# Covering a Greasy Strand Between Lysines: A Minibinder Against Nodulation Protein L

The target is nodulation protein L from Methanosarcina barkeri; the chain shown may be one domain of it. Its site poses a mixed chemical problem. The target strand V113, L114, I115 offers greasy side chains and backbone that can pair with another strand. Around it lie small residues (G82, G116, A117, A118) and positive charges (K80, K84, R111). A binder must cover the grease, satisfy the backbone and live with the charge.

Target sequence: MIHRALELTSKLNTSVLDEDEIRSLFSELIGSDVYDSFWVIPPFYTDFGRNIKVGKNVFINHACTFMDRGGVLTIEDDVKIGPKVNLITSNHPLNPSHRRAIMSTPIWVKRNVLIGAAATVFTRCNYRRKLCLGSCSCRYA

The starting design is a 93-residue minibinder. Its strand 1 pairs with the target strand, while its helix 1 lies across the site, with F24, F25 and F28 facing the target.

Starting design: DESYTVIFGAEMYLEDVTKDTIAFFKAFLAELAKKRGGSKKQKAKRAMMLSLFQRLVAVLEAYLKALQSGASEGVKERLREAIELLTSMINNN

In silico complex, binder last:
């Protein structure tokens, strides 16, 4: 739930941690072990965590926000993410009735992508769409 | 393997965003310049990518300077076009 993510990111963001502790907390946050070559500079923010997948040699600069409640966020090997970047798998602005208007709207950041500072990337919620960044063919489901 | 893709956000031309992006690419350039090994083709592509990223940083720095000095819209537009061209060259290799 969101308070789990808040609790874990609070520890990550306010504690004095060594590299192993940062990787361990981030691994707990995303529900899988990160590679030794993975690095993130706190602060880091998320609304869920368990839909985030990170590859080898991924670097996430400070003050990034990954909103992964709305779909899987896959960050392939060798991706470098600049500071203050927002990747948002969103709940769409909804149709009235909803239920759970959650659509699975993944973001896929392909190998060797570099994302410049303060980019905000989000998927459109009104369609089933996979957003691919990099040299992949983006296919709509 | 020595192919890269650069993504910029819509706010990339704001002064503080341009500054942060320049610093980020300079750190990446330092890492790429230290990379060793590979075939002759891989080394040649790495050298080309280094050159393209160096040019991109130089134009981003020129754009930052244009912002700070209050340069004309025409100067800024030409610099944005150069950034887009270099980005396209990186992204299509």
């Amino acid at each position: 739930m969101i308070h789990r993510a808040l609790e874990l990111t609070s520890k990550l963001n306010t504690s004095v941690l060594d590299e192993d502790e940062i990787r361990s907390l981030f691994s707990e946050l995303i529900g899988s072990d990160v590679y030794d070559s993975f690095w993130v500079i706190p602060p880091f923010y998320t609304d869920f965590g368990r839909n985030i997948k990170v590859g080898k040699n991924v670097f996430i600069n400070h003050a990034c926000t990954f909103m992964d409640r709305g779909g899987v966020l896959t960050i392939e090997d060798d991706v470098k993410i600049g500071p203050k970047v927002n990747l948002i798998t969103s709940n769409h602005p909804l149709n009235p009735s909803h239920r759970r208007a959650i659509m699975s709207t993944p973001i896929w950041v392909k190998r060797n992508v570099l994302i410049g500072a303060a980019a905000t990337v989000f998927t459109r919620c009104n369609y089933r769409r996979k957003l691919c960044l990099g040299s992949c063919s983006c296919r709509y489901a | 393997d020595e192919s890269y893709t650069v993504i910029f956000g819509a706010e990339m031309y704001l002064e503080d965003v341009t500054k942060d992006t320049i610093a980020f690419f300079k750190a990446f350039l330092a890492e790429l310049a230290k990379k060793r090994g590979g075939s002759k083709k891989q080394k040649a592509k790495r050298a080309m990518m280094l050159s393209l990223f160096q040019r991109l940083v130089a134009v981003l720095e020129a754009y930052l300077k244009a912002l700070q000095s209050g340069a004309s819209e025409g100067v800024k537009e030409r610099l944005r076009e150069a950034i887009e061209l270099l980005t396209s060259m990186i992204n299509n290799n």

Structures and verdicts alike come from computed predictions of the interface, not from measurements.

## The first loop and the face of helix 1

Trial 1. What happens when the binder's loop residue S3 becomes greasy and helix residue F24 becomes smaller, as S3L/F24V?

Result: The pair is a far poorer predicted binder, so the working design stays as it was. There, S3 makes a backbone H-bond to target N112, and F24 covers K80, I81, G82, L114, I115 and G116. The variant's placement is too uncertain to compare contacts. Valine may simply be too small to replace phenylalanine, but the trial cannot separate the two mutations.

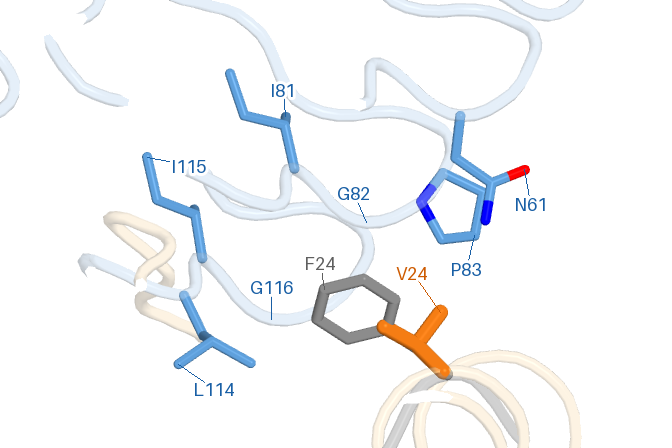
Close-up of F24V laid onto the earlier design's pose, with the old side chain gray, the new one orange and target residues including I81, L114 and I115 blue. Dashes in these pictures mark polar contacts in a single prediction; the text goes by what most predictions agree on, which may be fewer bonds.

Trial 2. Can the binder take charge at two places, with S3R in the loop and V17E on helix 1?

Result: S3R/V17E is predicted to impair binding severely, and it is not carried forward. R3 keeps the backbone H-bond to N112. V17 rests on target A117 and A118; E17 keeps only A118 and gains a salt bridge with K84. Elsewhere, F8 gains G116 as F24 loses it. A charged group may fit poorly beside alanines, even with a lysine in reach.

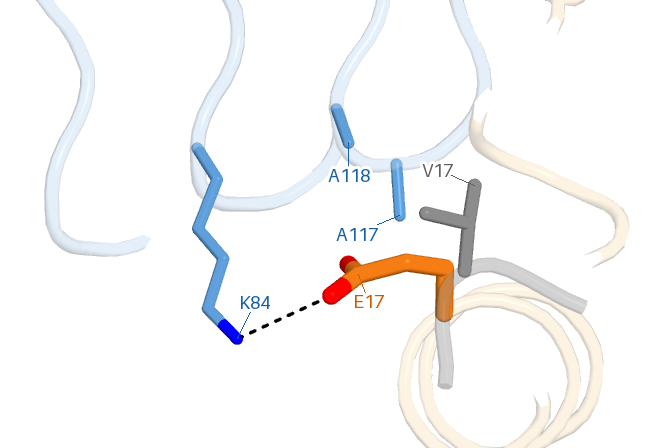
Close-up of V17E, with target residues K84, A117 and A118.

Trial 3. Do larger side chains help at the loop and the helix, as F8W/T21R?

Result: The pair is computed to be strongly unfavorable, and the working design is kept. F8 only grazes target A119, whereas the T21 side chain H-bonds to the backbone of A117. Neither new residue has a trustworthy modelled position, so the contacts cannot settle the cause. Arginine's size and positive charge may be awkward at a site already holding positive residues.

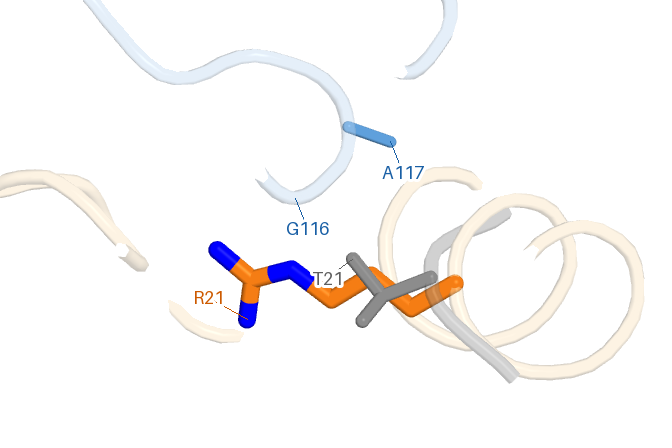
Close-up of T21R, with target residues G116 and A117.

Trial 4. Can leucine stand in for phenylalanine at loop position 8 and helix position 28, as F8L/F28L?

Result: This is a far poorer predicted binder, and the working design does not change. F28 sits against target L114, but L28 makes only slight contact there. F25 also loses L114, though F53 gains it. L8 grazes G116 where F8 grazed A119. The smaller, non-aromatic side chain at 28 may cover L114 less well, although F8L could contribute too.

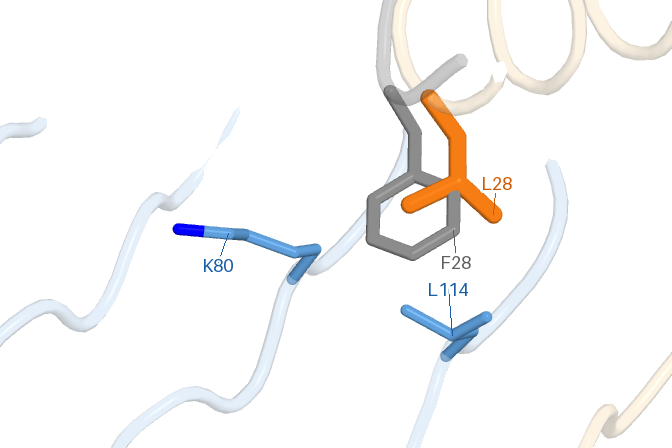
Close-up of F28L, with target residues K80 and L114.

Trial 5. What does a large aromatic do at the very first residue, D1W?

Result: The mutation is predicted to impair binding by a wide margin, so D1 stays. D1 makes a backbone H-bond to target N112. W1 loses it and has only glancing contact with R111 and N112. The bulk of tryptophan may be hard to accommodate here, and it gives up a negative charge near R111.

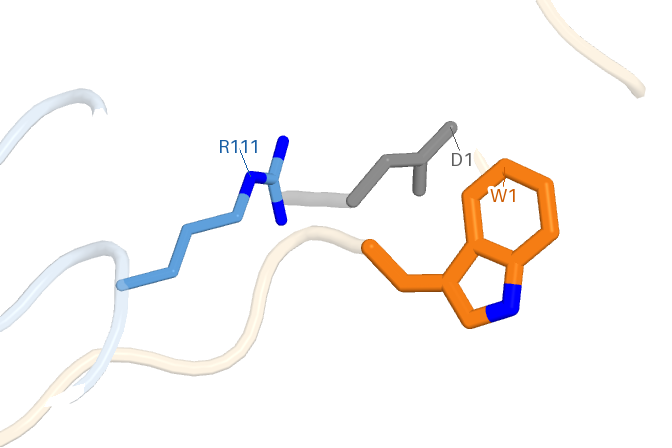
Close-up of D1W, with target residue R111.

## Aromatic residues in the loop and on helix 1

Trial 6. What if loop residue Y4 loses its hydroxyl while L85, on helix 3, becomes polar, as Y4F/L85S?

Result: The pair is a better predicted binder, a plain gain, and becomes the working design. Both Y4 and F4 lie against target N112 and L114, and position 85 has no steady target contact before or after. The contacts therefore do not explain the gain, and neither mutation can be credited alone.

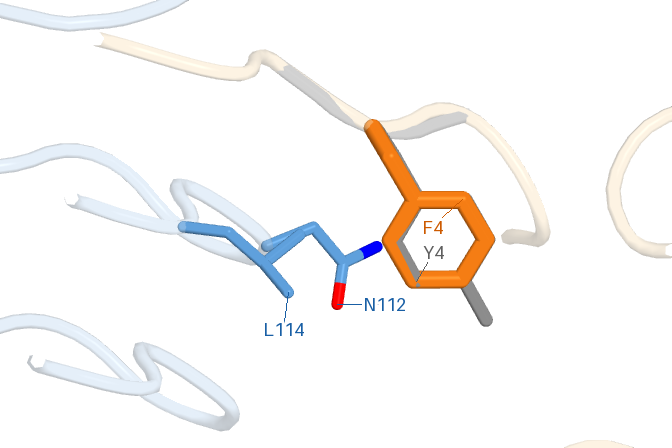
Close-up of Y4F, with target residues N112 and L114.

Trial 7. Can two helix 1 phenylalanines both become leucine, as F24L/F28L?

Result: The double mutation is computed to be highly unfavorable; both phenylalanines remain. L24 still covers K80, I81 and G82, trading L114 for F59, and L28 still rests on L114. The binder's D20 loses its salt bridge with K84. Leucine is greasy but not aromatic, and it may fill this surface less completely.

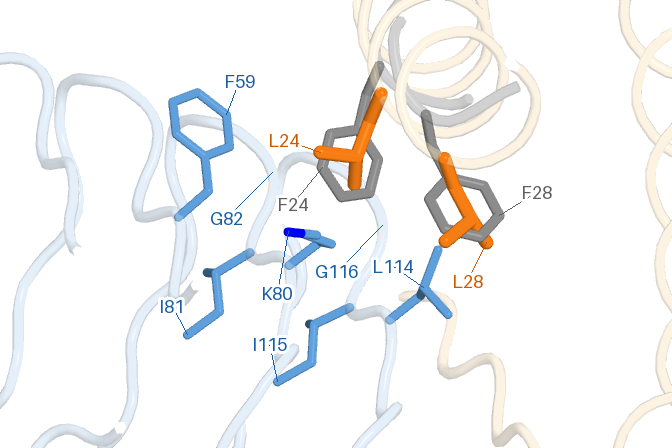
Close-up of F24L and F28L, with target residues including F59, K80, I81 and L114.

Trial 8. Does F24 tolerate one added hydroxyl, as F24Y?

Result: No; this single mutation makes a far poorer predicted binder, and F24 is retained. Y24 remains on K80, I81 and G82, adds I115 and G116, and H-bonds to the backbone of K80 and I115. It loses L114, and binder T5 loses G134. The new contacts look ample, so they do not account for the verdict. A polar group may be costly in this largely greasy spot.

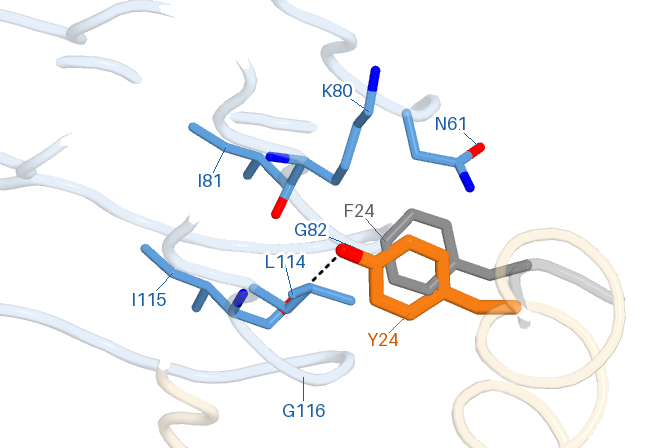
Close-up of F24Y, with target residues including K80, I81, L114 and I115.

## Strand 1 against the target strand

Trial 9. Can polar residues serve in both strand 1 and helix 1, as I7Q/F24T?

Result: The combination is predicted to impair binding severely, leaving the working design in place. I7 pairs backbone to backbone with target L114 and G116 and sets its side chain on I115; F24 covers K80, I81, G82 and L114. No reliable pose emerges for the variant. Both mutations remove greasy surface, a likely penalty beside I115 and L114.

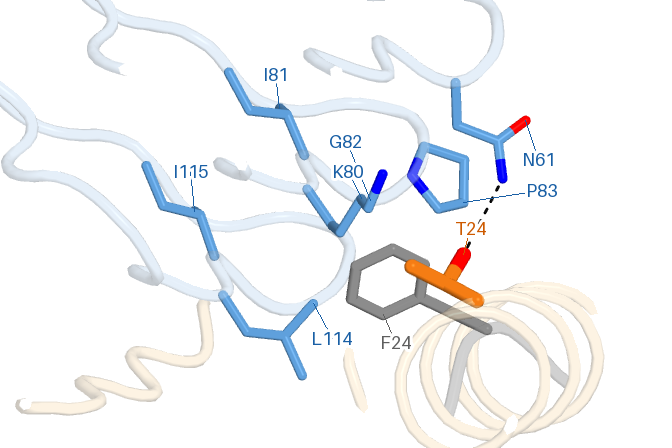
Close-up of F24T, with target residues including K80, I81, G82 and L114.

Trial 10. What if strand 1 carries a positive charge and helix 1 a shorter hydroxyl residue, as I7R/T21S?

Result: This is again a far poorer predicted binder, and it is set aside. The residues replaced are I7, with its strand pairing and its contact to I115, and T21, with its side-chain H-bond to the backbone of A117. The model is unsure where R7 and S21 go. Charge against I115 is a plausible problem, but T21S is not tested separately.

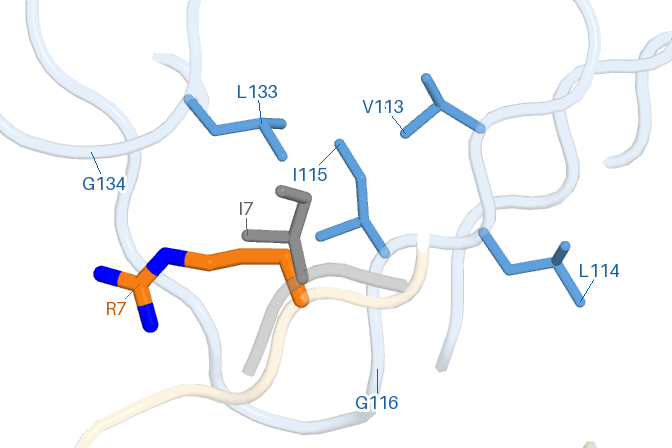
Close-up of I7R, with target residues including L114, I115 and G116.

## The first residue and the alanine corner

Trial 11. Does the first residue need its negative charge, or will small, neutral D1S do?

Result: D1S is predicted to bind about equally well, so the working design is unchanged. Both D1 and S1 make the backbone H-bond to target N112. That shared contact may matter more here than the side chain's charge.

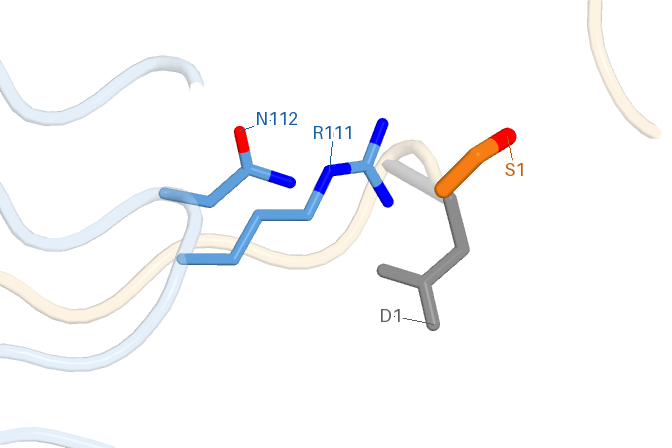
Close-up of D1S, with target residues R111 and N112.

Trial 12. What follows from a large aromatic and a lost charge on helix 1, as V17W/D20Q?

Result: The pair is computed to be very unfavorable, so V17 and D20 stay. W17 keeps V17's contacts with A117 and A118 and adds K84. Q20 still touches P83, but the D20 salt bridge with K84 is gone, as is T21's H-bond to the backbone of A117. V6 gains L114 and F24 gains I115. Losing a negative charge beside a lysine may hurt, though W17's bulk could matter as well.

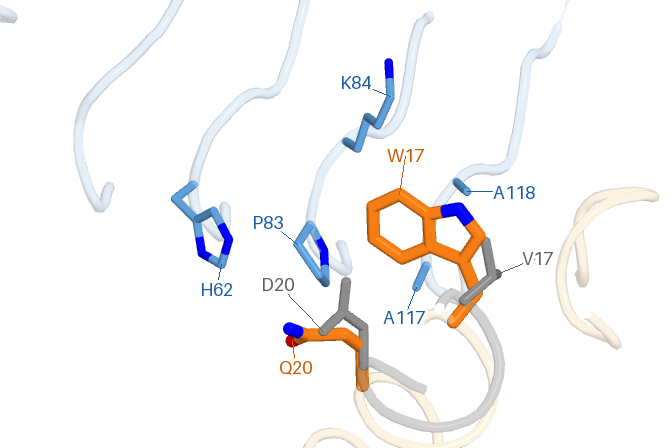
Close-up of V17W and D20Q, with target residues including P83, K84, A117 and A118.

## Loop position 4 and the strand edge

Trial 13. Must position 4 be aromatic, or will F4L serve?

Result: The mutation is computed to be neither favorable nor unfavorable to any real degree, and F4 is kept. F4 rests on target N112 and L114, while L4 meets them only lightly. Meanwhile F24 gains F59 and P83, F25 gains G116, and D20 loses P83. The added greasy contacts may offset what leucine gives up.

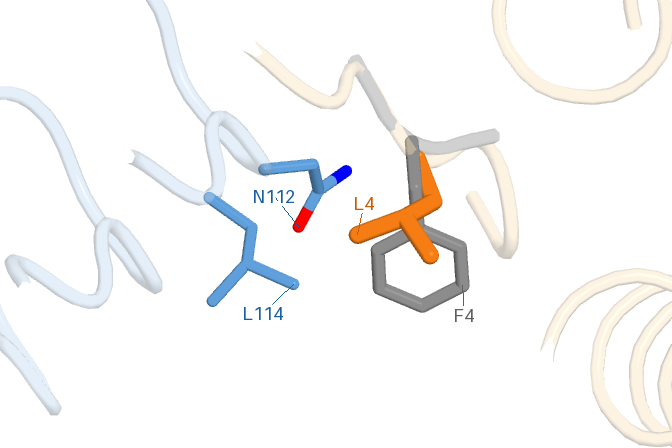
Close-up of F4L, with target residues N112 and L114.

Trial 14. Would a greasier residue suit strand 1 at position 5, as T5I?

Result: T5I is predicted to impair binding severely, so T5 stays. T5 pairs backbone to backbone with target N112 and L114 and touches V113 and G134. I5 loses that pairing and sits on V113 and L133. S3 loses its H-bond to N112, and F4 loses both N112 and L114. I7 gains pairing with A117 and contact with A119, and F8 gains G116. The greasier side chain may favor an arrangement that breaks the original pairing.

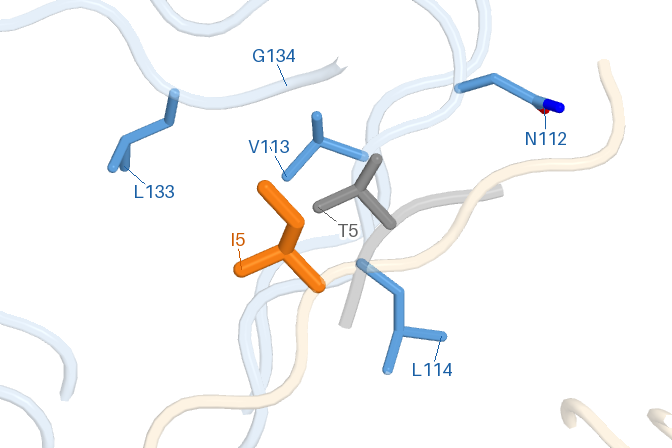
Close-up of T5I, with target residues including N112, V113, L114 and L133.

## Helix 1 from the alanine corner to K80

Trial 15. Can a larger polar side chain replace T21, as T21N?

Result: This single mutation is predicted to improve binding plainly, and N21 enters the working design. T21 H-bonds through its side chain to the backbone of target A117; N21 does the same and also rests against A117. V6 gains L114, and F24 gains I115. Asparagine's larger polar side chain may help by adding contact without giving up the H-bond.

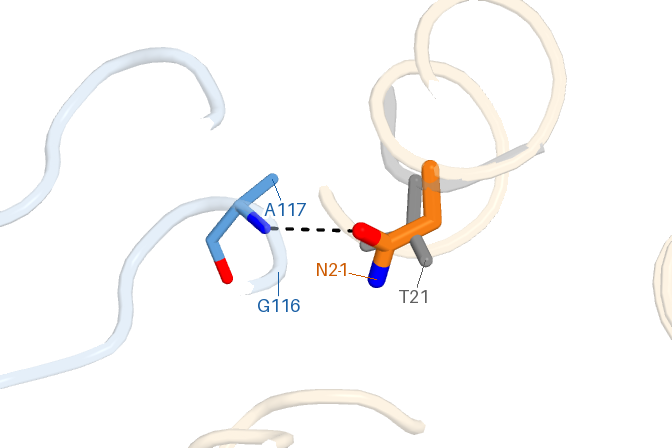
Close-up of T21N, with target residues G116 and A117.

Trial 16. Does helix residue E31 need its charge, or can it be neutral, as E31Q?

Result: The variant is neither a better nor a poorer predicted binder to a meaningful extent, and E31 remains. E31 forms a salt bridge with target K80; Q31 hardly meets it, and F24 loses I115. This charge pair may add little to the prediction.

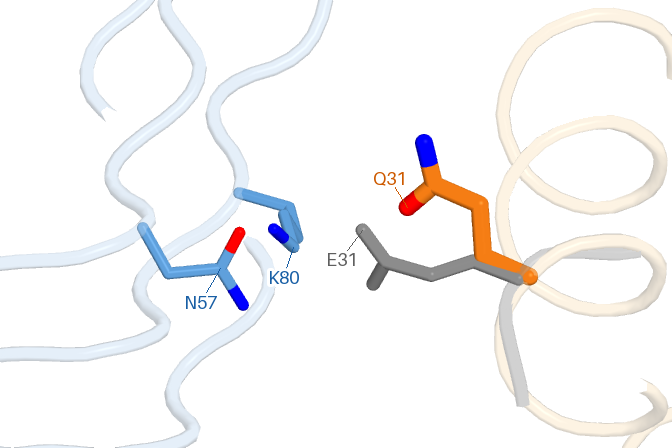
Close-up of E31Q, with target residues N57 and K80.

Trial 17. What if loop residue F8 shrinks and helix residue F28 gains a hydroxyl, as F8V/F28Y?

Result: The pair is a far poorer predicted binder, and neither mutation is kept. F28 rests on K80 and L114; Y28 keeps only L114. Position 8 has slight contact either way, moving from G116 to A119. The whole binder shifts: D1 loses its H-bond to N112, F4 loses N112 and L114, and F53 gains L114. The added polarity at 28 may be unwelcome, but F8V could also drive the shift.

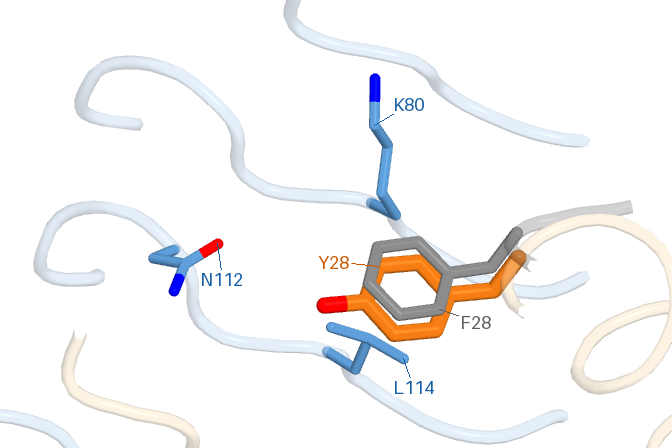
Close-up of F28Y, with target residues K80, N112 and L114.

## Back to the loops

Trial 18. What if position 4 regains a hydroxyl while loop residue A10 becomes proline, as F4Y/A10P?

Result: The double mutation is predicted to make no real difference, so F4 and A10 stay. Y4 touches target N112 and L114 just as F4 does, and position 10 has no steady target contact in either form. Unchanged contacts fit the unchanged verdict.

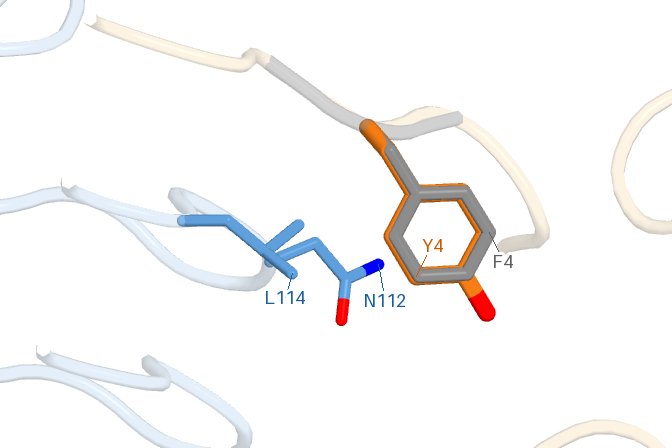
Close-up of F4Y, with target residues N112 and L114.

Trial 19. Does shortening an acidic loop residue matter, as E11D?

Result: E11D is computed to leave binding about where it was, and E11 is retained. E11 makes only slight contact with target A118, and D11 has no steady contact. The charge is unchanged and there was little contact to lose.

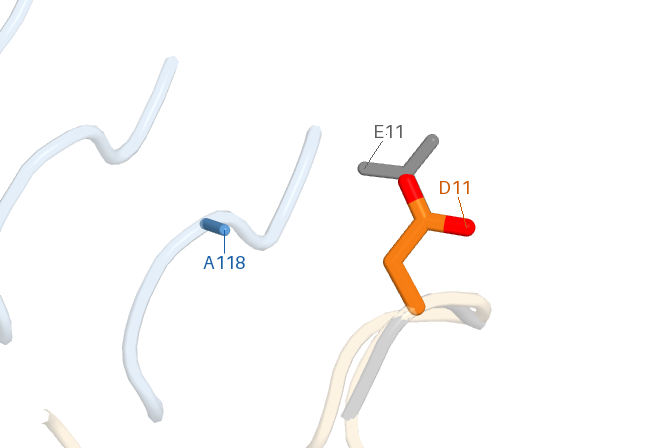
Close-up of E11D, with target residue A118.

## The whole interface

The best design is the working design left after trial 19. It carries Y4F/L85S and T21N and is a far better predicted binder than the starting design.

Final design: DESFTVIFGAEMYLEDVTKDNIAFFKAFLAELAKKRGGSKKQKAKRAMMLSLFQRLVAVLEAYLKALQSGASEGVKERLREAIESLTSMINNN

In its confident modelled interface, D1 adds a salt bridge with target R111 to its backbone H-bond with N112. T5 and I7 pair with the target strand, N21 holds A117, and F24, F25 and F28 cover L114 and its surroundings.

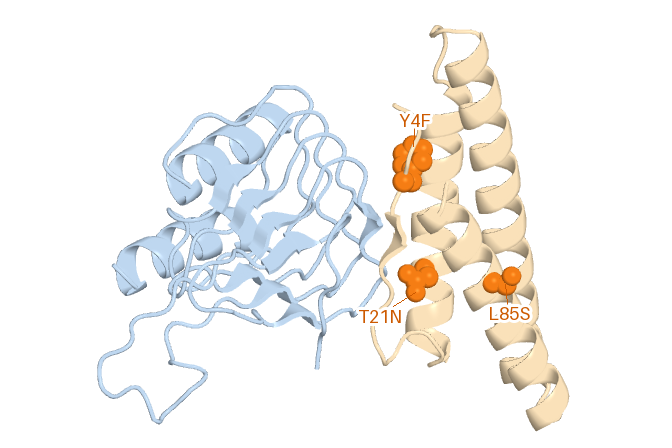
The whole final complex, with the target pale blue, the binder pale orange and the side chains that differ from the start shown as orange spheres.

## What this target wants from a binder

The predictions favor phenylalanine at position 24, over K80, I81, G82 and L114. Tyrosine fails there alone; valine, leucine and threonine fail in company. Phenylalanine also looks best at 28, but every test there included a second mutation.

In strand 1, they favor keeping T5 and I7, whose backbones pair with the target strand. T5I alone is strongly unfavorable. Glutamine and arginine at 7 fail only alongside other mutations, so the case for a greasy residue there is likely rather than proven.

Near the alanines, asparagine at 21 is the clearest single gain: it H-bonds to the backbone of A117 and touches that residue. A small, greasy valine at 17 and an acid at 20, facing K84, are the safer choices, though their replacements were never tested alone.

At position 1, a small residue that keeps the backbone H-bond to N112 is favored; aspartate and serine do about equally well, and tryptophan does not. Position 4 accepts phenylalanine or leucine, and probably tyrosine. Positions 11 and 31 tolerate the modest changes tried.

What to avoid, on these predictions, is polarity at 24, bulk at 1 and anything that disturbs the strand pairing. A new H-bond or salt bridge is not enough by itself: Y24 and E17 each gain one in variants predicted to bind far worse.